Mutations in a minibinder against a TIGR02391 family protein

The target was a TIGR02391 family protein from Rhizobium radiobacter, possibly a single domain of it, with this sequence: MKAVEVYVREAAGLNNGVLGIQLMTEAFKPVGGILTDETAEGSEKNARLQLFCGAFGSDKNPNSHRDVNMEDPIEAVEVILLANHLMKIVNARVAARNEAA

The binder was a helical minibinder of 94 residues, with this starting sequence: HLSPSDRRLLRVLLRHPDRAFDDPGIRADFKRRIAAARTPADVRTVARDYVSAVEQNMVDLARELRAAGAMTPEELRENLSAIRREATAVRPAL

Here is the predicted structure of the unmutated complex.
């Protein structure tokens, strides 16, 4: 998930001091989020915000660098598949933003 | 015979090719290989190749973002490094 954090920061043009949940909130907050689809319904905007925040704010140990049990093949595969999916969402938002500009 | 864990892994992989990959050839290839897997070694091989293909897809996504003007060359290098680190962490688990 570190790759996704870096990816969102760069796509949103946010500085290196914005991290984790704060970063995802600034990028996807329902009103004025840099990557938010302003044409979407409020519930959809909130669901996307919760998706990105949930990727970083779940029951992970705050004093540990470990996000998931990487010794479990299922969890390991799901982690990278989630990361890929989130990056696709970010690319779609940038493309839509560029088209509207 | 495959263990319950191996069968569960194949189901996870099978569920995602349409979401993970845009290329229909890649989707069809992995669907075929997953259906053909018969041994634990088959499962490990297809799972590792799948992860490598996802890694390449993430690299391609980062390069698309660079081409779209949303990323500097230095930022692209940082993203690629992070992508490679994540994939490197995943493959040993398989």
């Amino acid at each position: 998930m570190k790759a996704v954090e870096v990816y969102v920061r760069e796509a949103a043009g946010l500085n290196n001091g914005v991290l984790g949940i704060q970063l995802m909130t600034e990028a996807f907050k329902p009103v004025g989020g840099i990557l938010t689809d302003e044409t979407a319904e409020g519930s959809e905007k909130n669901a996307r915000l919760q998706l990105f925040c949930g990727a970083f704010g779940s029951d992970k140990n705050p004093n540990s660098h470990r996000d998931v049990n990487m010794e479990d093949p299922i969890e390991a595969v799901e982690v990278i598949l989630l990361a890929n999916h989130l990056m696709k969402i970010v690319n779609a938002r940038v493309a839509a933003r560029n088209e509207a500009a | 015979h495959l263990s319950p864990s191996d069968r569960r892994l194949l189901r996870v992989l099978l569920r995602h090719p349409d979401r993970a990959f845009d290329d229909p050839g890649i989707r069809a290839d992995f669907k075929r290989r997953i259906a053909a897997a018969r041994t634990p070694a088959d499962v490990r091989t297809v799972a590792r190749d799948y992860v490598s293909a996802v890694e390449q897809n993430m690299v391609d996504l980062a390069r698309e973002l660079r081409a779209a003007g949303a990323m500097t060359p230095e930022e692209l290098r940082e993203n690629l490094s992070a992508i490679r680190r994540e994939a490197t962490a995943v493959r040993p688990a398989l």

The site comprised the target's first helix, including Tyr7 and Glu10, a long helical stretch from Pro73 to Asn98, and neighbouring loops. The binder faced it mainly with helices 1, 3 and 4. All structures and outcomes here were predicted, and none was tested experimentally. Each trial mutated the working design, meaning the best design up to that point.

In trial 1, R19K+L65I+V90I+A93E gave a predicted interface far worse than that of the starting design. Binder Lys19 lacked arginine's hydrogen bond to target His85, Ile65 lost target Ala11, Ile90 lost target Met70, and position 93 shifted from target Glu71 to Pro73. Contacts thus thinned on all three binding helices, and no single mutation could be blamed.

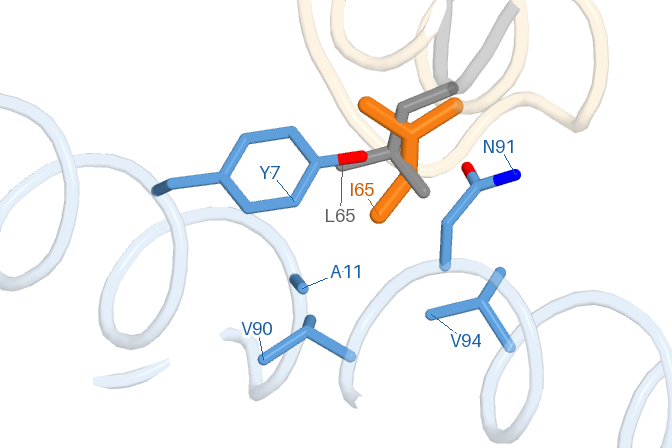
L65I is shown near target Tyr7, Ala11 and Val94, with the old side chain gray, the new one orange and target residues blue. Only one of the repeated predictions is pictured each time, with dashes for its possible hydrogen bonds; the text goes by what most predictions agree on, which may be fewer bonds.

In trial 2, Y50F made the binder better at holding the target, according to the prediction. This helix 3 residue lay against target Leu81 with or without its hydroxyl, and binder Leu13 gained a contact with target Val77. Removing a polar group probably suited this hydrophobic patch. Y50F entered the working design.

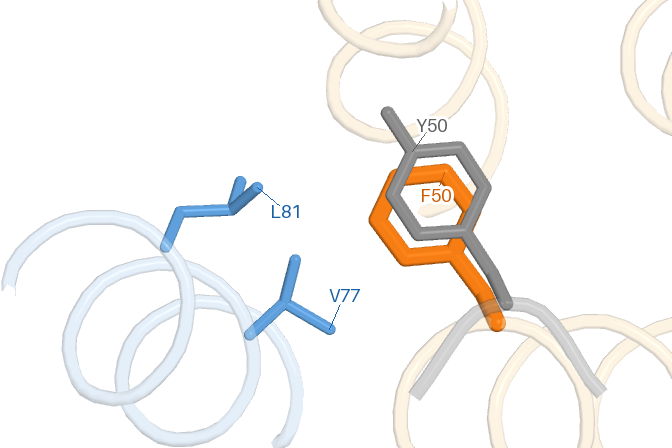
Y50F is shown with target Val77 and Leu81.

Trial 3, R19Q+N57E+T72S+A93L, yielded a predicted worse binder and was discarded. On helix 3, binder position 57 exchanged a hydrogen bond to target Asn84 for a salt bridge with Lys88, while binder position 19 lost its backbone hydrogen bond to that lysine. Binder Leu93 kept target Met70 but lost Glu71, and loop position 72 still made no lasting contact. The new salt bridge apparently did not offset the other changes.

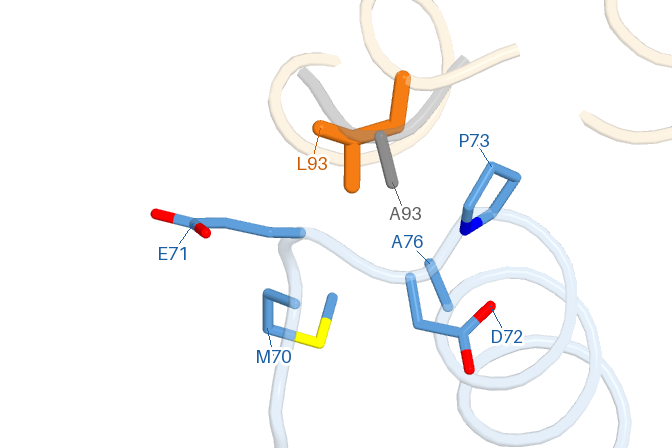
A93L is shown with target Met70, Glu71 and Pro73.

In trial 4, V12Y essentially left predicted binding as it was. Valine on binder helix 1 had only grazed target Ile74, Val77 and Glu78, whereas tyrosine rested against these and Leu81. The extra contact brought no evident benefit, and valine was retained.

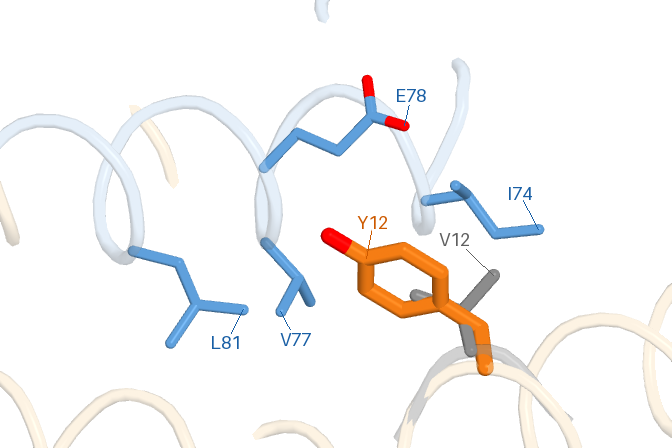
V12Y is shown with target Ile74, Val77, Glu78 and Leu81.

When introduced in trial 5, L65I+E78D+N79F+A89L severely impaired predicted binding. The binder could not be placed reliably, so its new contacts were unknown. Previously, binder Leu65 had touched target Tyr7, Asn91 and Val94, and Asn79 on binder helix 4 had hydrogen-bonded to target Glu10 and the Tyr7 backbone. A phenylalanine side chain cannot make those bonds, which was one possible cause. The set was dropped.

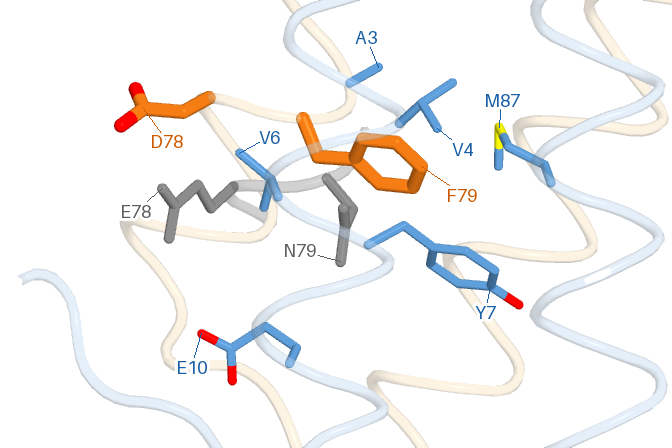
N79F and E78D are shown with target Ala3, Val6, Tyr7 and Glu10.

In trial 6, N57H+E75R+A87E+A93G gave a modelled interface worse than that of the working design, which was kept. Binder His57 preserved the bond to target Asn84, and Arg75 turned a like-charge pairing with target Glu10 into a salt bridge. However, binder Gly93 largely lost alanine's packing against target Met70 and Glu71, and Glu87 found no stable partner. Glycine may also have loosened the end of helix 4, though its effect was not isolated.

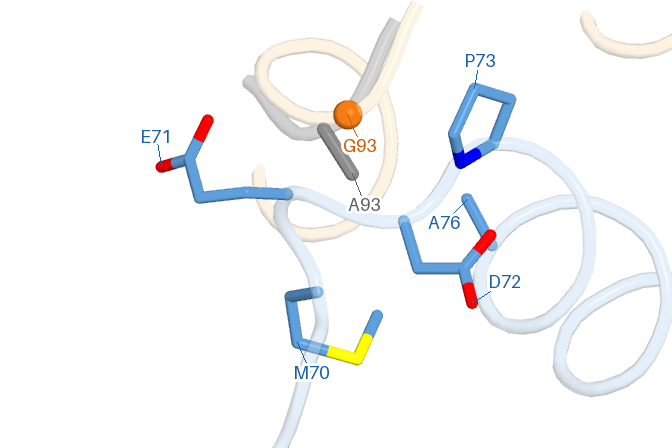
A93G is shown with target Met70, Glu71 and Pro73.

In trial 7, H16N was predicted to make the binder no better or worse at holding the target, and it was not adopted. Both side chains at this helix 1 position touched target Leu81, suggesting that the contact did not require a ring.

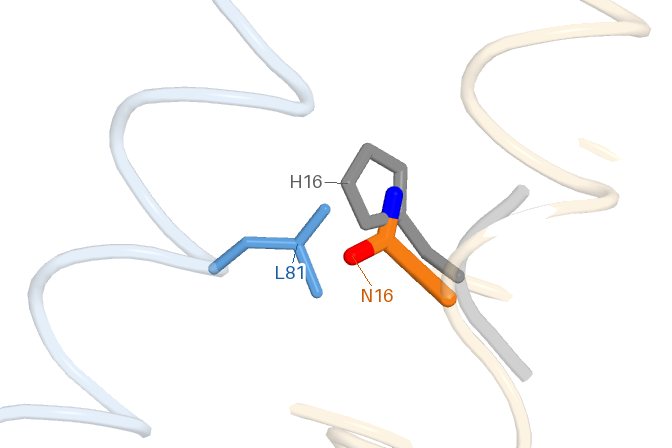
H16N is shown with target Leu81.

Trial 8, L65F, produced a far worse binder in the prediction. On helix 3, phenylalanine kept leucine's contacts with target Tyr7 and Val94 and reached target Ala11 and Val90 in place of Asn91. Hydrogen bonds from binder Glu64 to target Asn91 and from binder Asn79 to the target Tyr7 backbone disappeared. The larger, flat ring probably fitted poorly between the target helices, and leucine stayed.

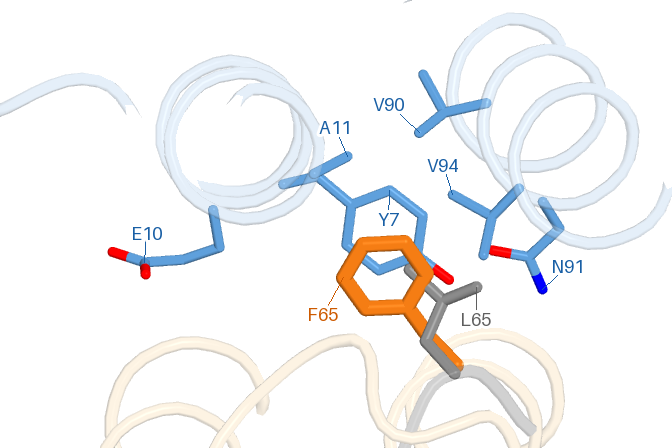
L65F is shown with target Tyr7, Ala11, Val90, Asn91 and Val94.

In trial 9, A89Q left computed binding much as before. Alanine on binder helix 4 had no persistent target contact, and glutamine only brushed target Met70, consistent with a position at the edge of the interface. The mutation was not kept.

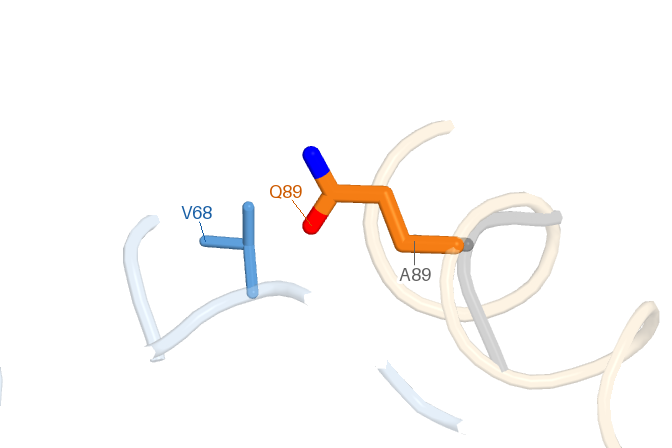
A89Q is shown with target Val68.

Introduced in trial 10, H16N+R19Q+E75G+E78R improved predicted binding. Glu75 and Glu78 on binder helix 4 had both lain near the negative charge of target Glu10. Afterwards, binder Gly75 made little contact and Arg78 hydrogen-bonded to target Asn16. On helix 1, the binder's own Asn16 still touched target Leu81, and Gln19 added a hydrogen bond to target His85. Relief of charge repulsion was a plausible explanation, but the contributions could not be separated. All four mutations joined the working design.

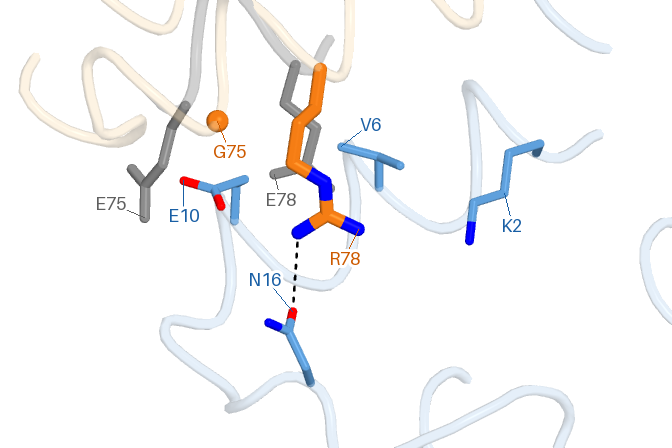
E78R and E75G are shown with target Lys2, Val6, Glu10 and Asn16.

In trial 11, A93L gave a predicted interface about equal to that of the working design. Near the end of binder helix 4, leucine touched target Glu71 and Pro73 where alanine had touched Met70 and Glu71. Binder Leu94 gained a contact with target Val77 while binder Leu13 lost its own. Packing seemed to be redistributed without net benefit, and alanine remained.

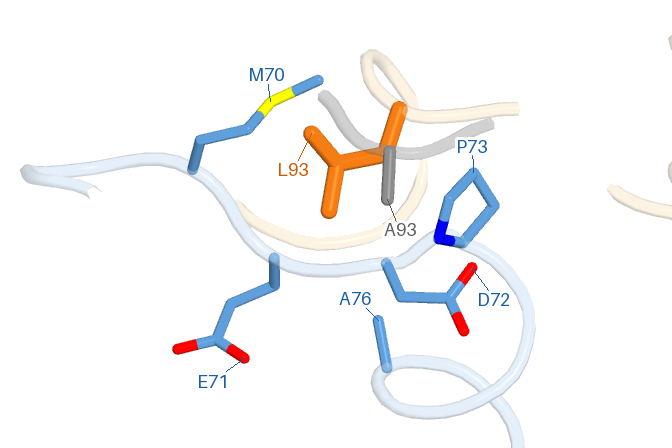
A93L is shown beside target Met70, Glu71, Asp72, Pro73 and Ala76.

In trial 12, S81A made no clear difference to the binder's predicted hold and was not carried forward. Neither residue at this helix 4 position engaged the target steadily. Binder Arg78 switched from target Asn16 to a salt bridge with Glu10, with no apparent advantage.

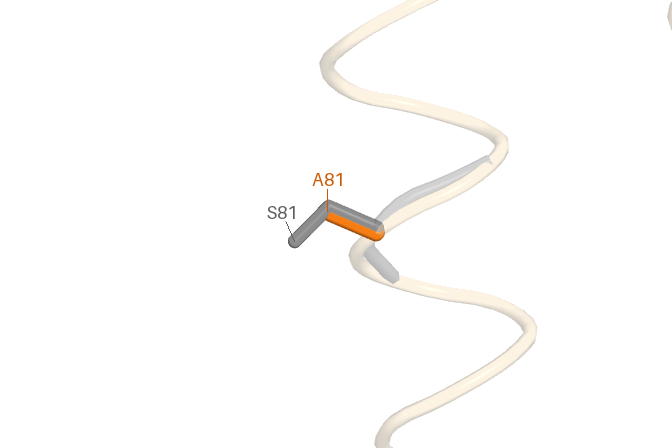
S81A is shown with no target residue near enough to be drawn.

Trial 13, N16M, was predicted to be a neutral change. Methionine on binder helix 1 extended asparagine's contact with target Leu81 to Val77 and Glu78, but binder Phe50 lost its contact with Leu81. The gain and loss may have cancelled, and asparagine was retained.

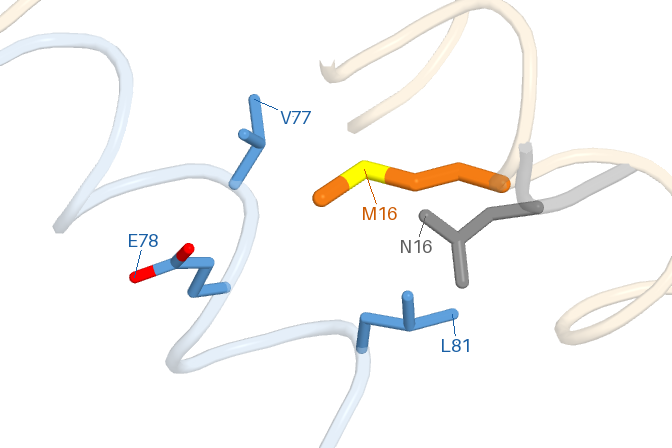
N16M is shown with target Val77, Glu78 and Leu81.

In trial 14, L9Q left modelled binding essentially unchanged. Leucine on binder helix 1 had rested on target Pro73, Ile74 and Val77. Glutamine kept the Ile74 contact and hydrogen-bonded to the Pro73 backbone, perhaps compensating for lost hydrophobic packing. The working design kept leucine.

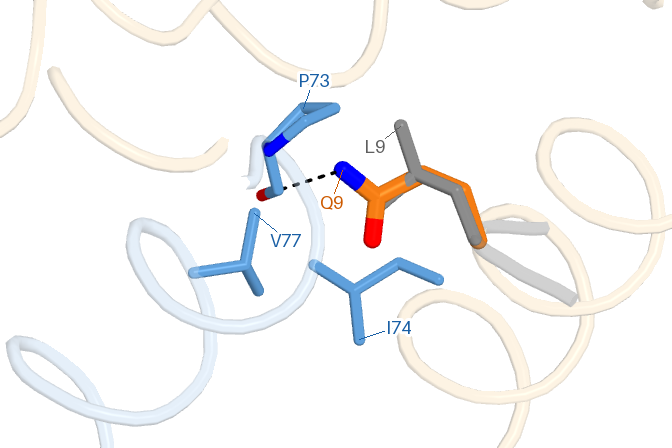
L9Q is shown with target Pro73, Ile74 and Val77.

When introduced in trial 15, E64S improved predicted binding. Glutamate on binder helix 3 had scarcely engaged target Asn91, whereas the shorter serine hydrogen-bonded to it. Neighbouring binder Leu65 traded its Asn91 contact for target Ala11, and binder Leu61 and Ala62 lost backbone hydrogen bonds to target Asn91 and Tyr7, respectively. A small polar residue may have let this part of the helix settle more favorably. E64S was added to the working design.

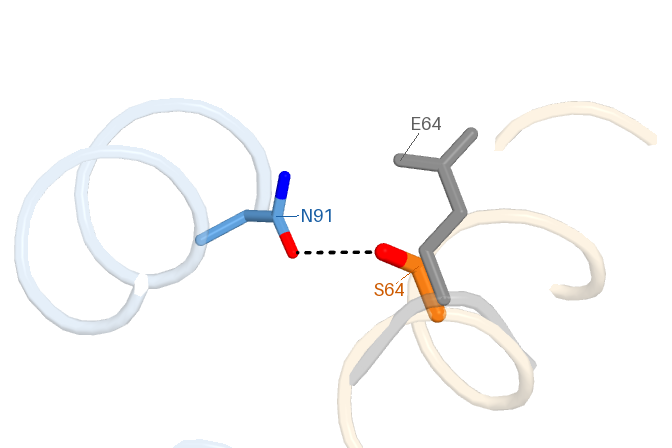
E64S is shown with target Asn91.

In trial 16, L65V gave a computed interface far worse than that of the working design and was rejected. Valine touched target Tyr7 and Asn91 but missed Ala11 and Val94, which leucine had reached. Hydrogen bonds from binder Ser64 to target Asn91 and from binder Thr72 to target Glu10 were also lost. Together with L65F, this suggested that the site required leucine's reach and shape as well as its hydrophobicity.

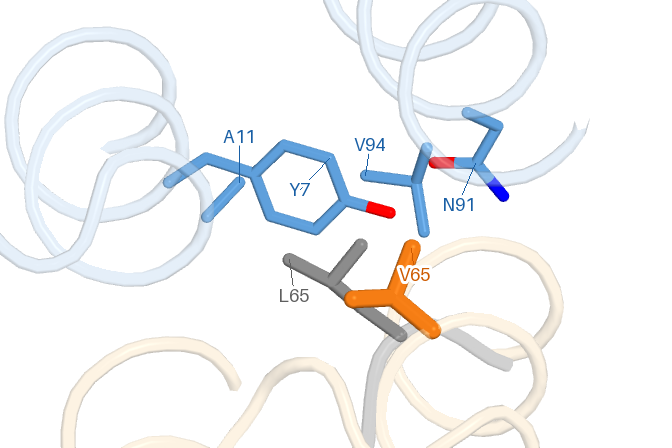
L65V is shown with target Tyr7, Ala11, Asn91 and Val94.

Trial 17, M58L+L61I+A82I+E86R, yielded a much poorer predicted binder, with no dependable model of the complex. In the working design, Met58 and Leu61 on helix 3 had together covered target Tyr7 and the helical face from Ile80 to Asn91. Binder Ala82 and Glu86 had met the target's amino terminus. Altered central packing, crowding or charge reversal could each have contributed, and the set was discarded.

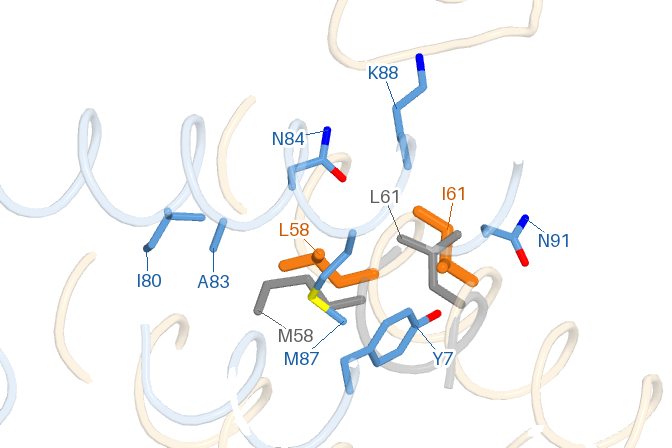
L61I and M58L are shown with target Tyr7, Ile80, Asn84, Met87 and Asn91.

In trial 18, E86V sharply reduced predicted binding. Glutamate on binder helix 4 had hydrogen-bonded to the backbone of target Met1, Lys2 and Ala3, whereas valine lay against target Ile80. The start of a helix exposes backbone NH groups that suit a carboxylate, so valine probably removed an important polar anchor. Glutamate was retained.

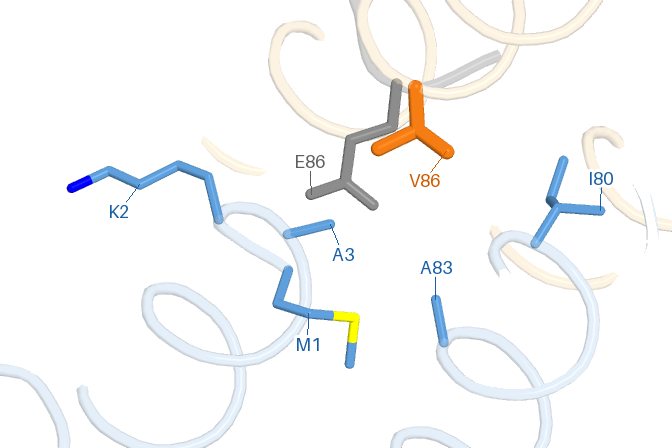
E86V is shown with target Met1, Lys2, Ala3 and Ile80.

Introduced in trial 19, D22E+A62S+M71Q+E86W greatly impaired predicted binding and was not kept. In the binder's loops, Glu22 preserved the salt bridge with target Lys88, and Gln71 kept target Tyr7 but lost Glu10. Binder position 62 remained marginal, while Trp86 lay against target Val68 and Ile80 without bonding to the amino terminus. That loss resembled E86V, although tryptophan was not tested alone.

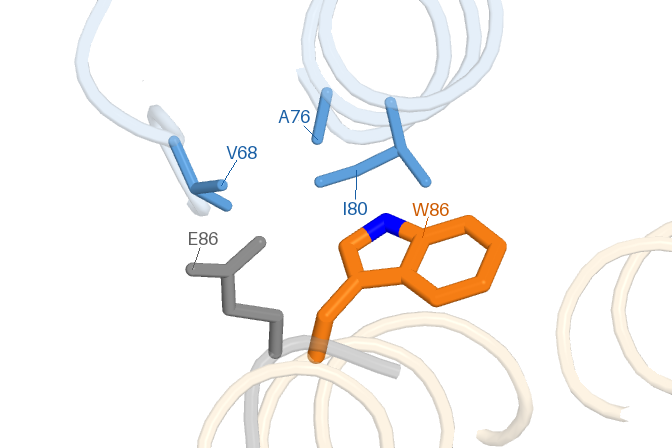
E86W is shown with target Val68, Ala76 and Ile80, with the old binder superimposed on the new pose.

The best design overall came from trial 15 and carried H16N+R19Q+Y50F+E64S+E75G+E78R. It was predicted to bind far better than the starting design, and its interface was modelled with confidence. Its sequence was: HLSPSDRRLLRVLLRNPDQAFDDPGIRADFKRRIAAARTPADVRTVARDFVSAVEQNMVDLARSLRAAGAMTPEGLRRNLSAIRREATAVRPAL

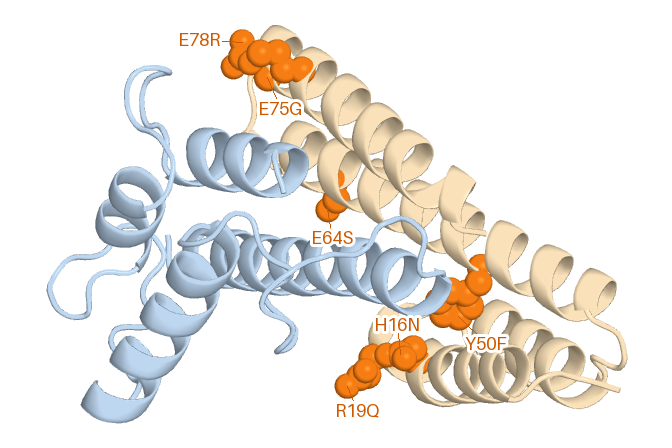
The whole final complex is shown with the target pale blue, the binder pale orange and side chains that differ from the start as orange spheres.

Overall, the predictions favored a hydrophobic face on binder helix 3, with Phe50, Val51, Val54, Met58 and Leu61 covering the region around target Ile80, Leu81 and Met87, and Leu65 fitting among target Tyr7, Ala11 and Val94. Single mutations supported phenylalanine over tyrosine at position 50 and leucine at 65, while the other roles were inferred from contacts. Among polar binder residues, the best supported were Glu86, bonded to the target's amino-terminal backbone, and the small Ser64, bonded to target Asn91. Binder Asp22, Asn57 and Asn79 also made polar contacts, with target Lys88, Asn84 and the Ala3 backbone, respectively, but were never changed alone.

The predictions argued most clearly against a shorter branched or a bulky aromatic side chain at binder position 65 and against a hydrophobic replacement for Glu86. They more tentatively favored keeping acidic residues at binder positions 75 and 78 away from target Glu10. Binder positions 9, 12, 16, 81, 89 and 93 tolerated the single substitutions tried, and extra contact there brought no predicted gain.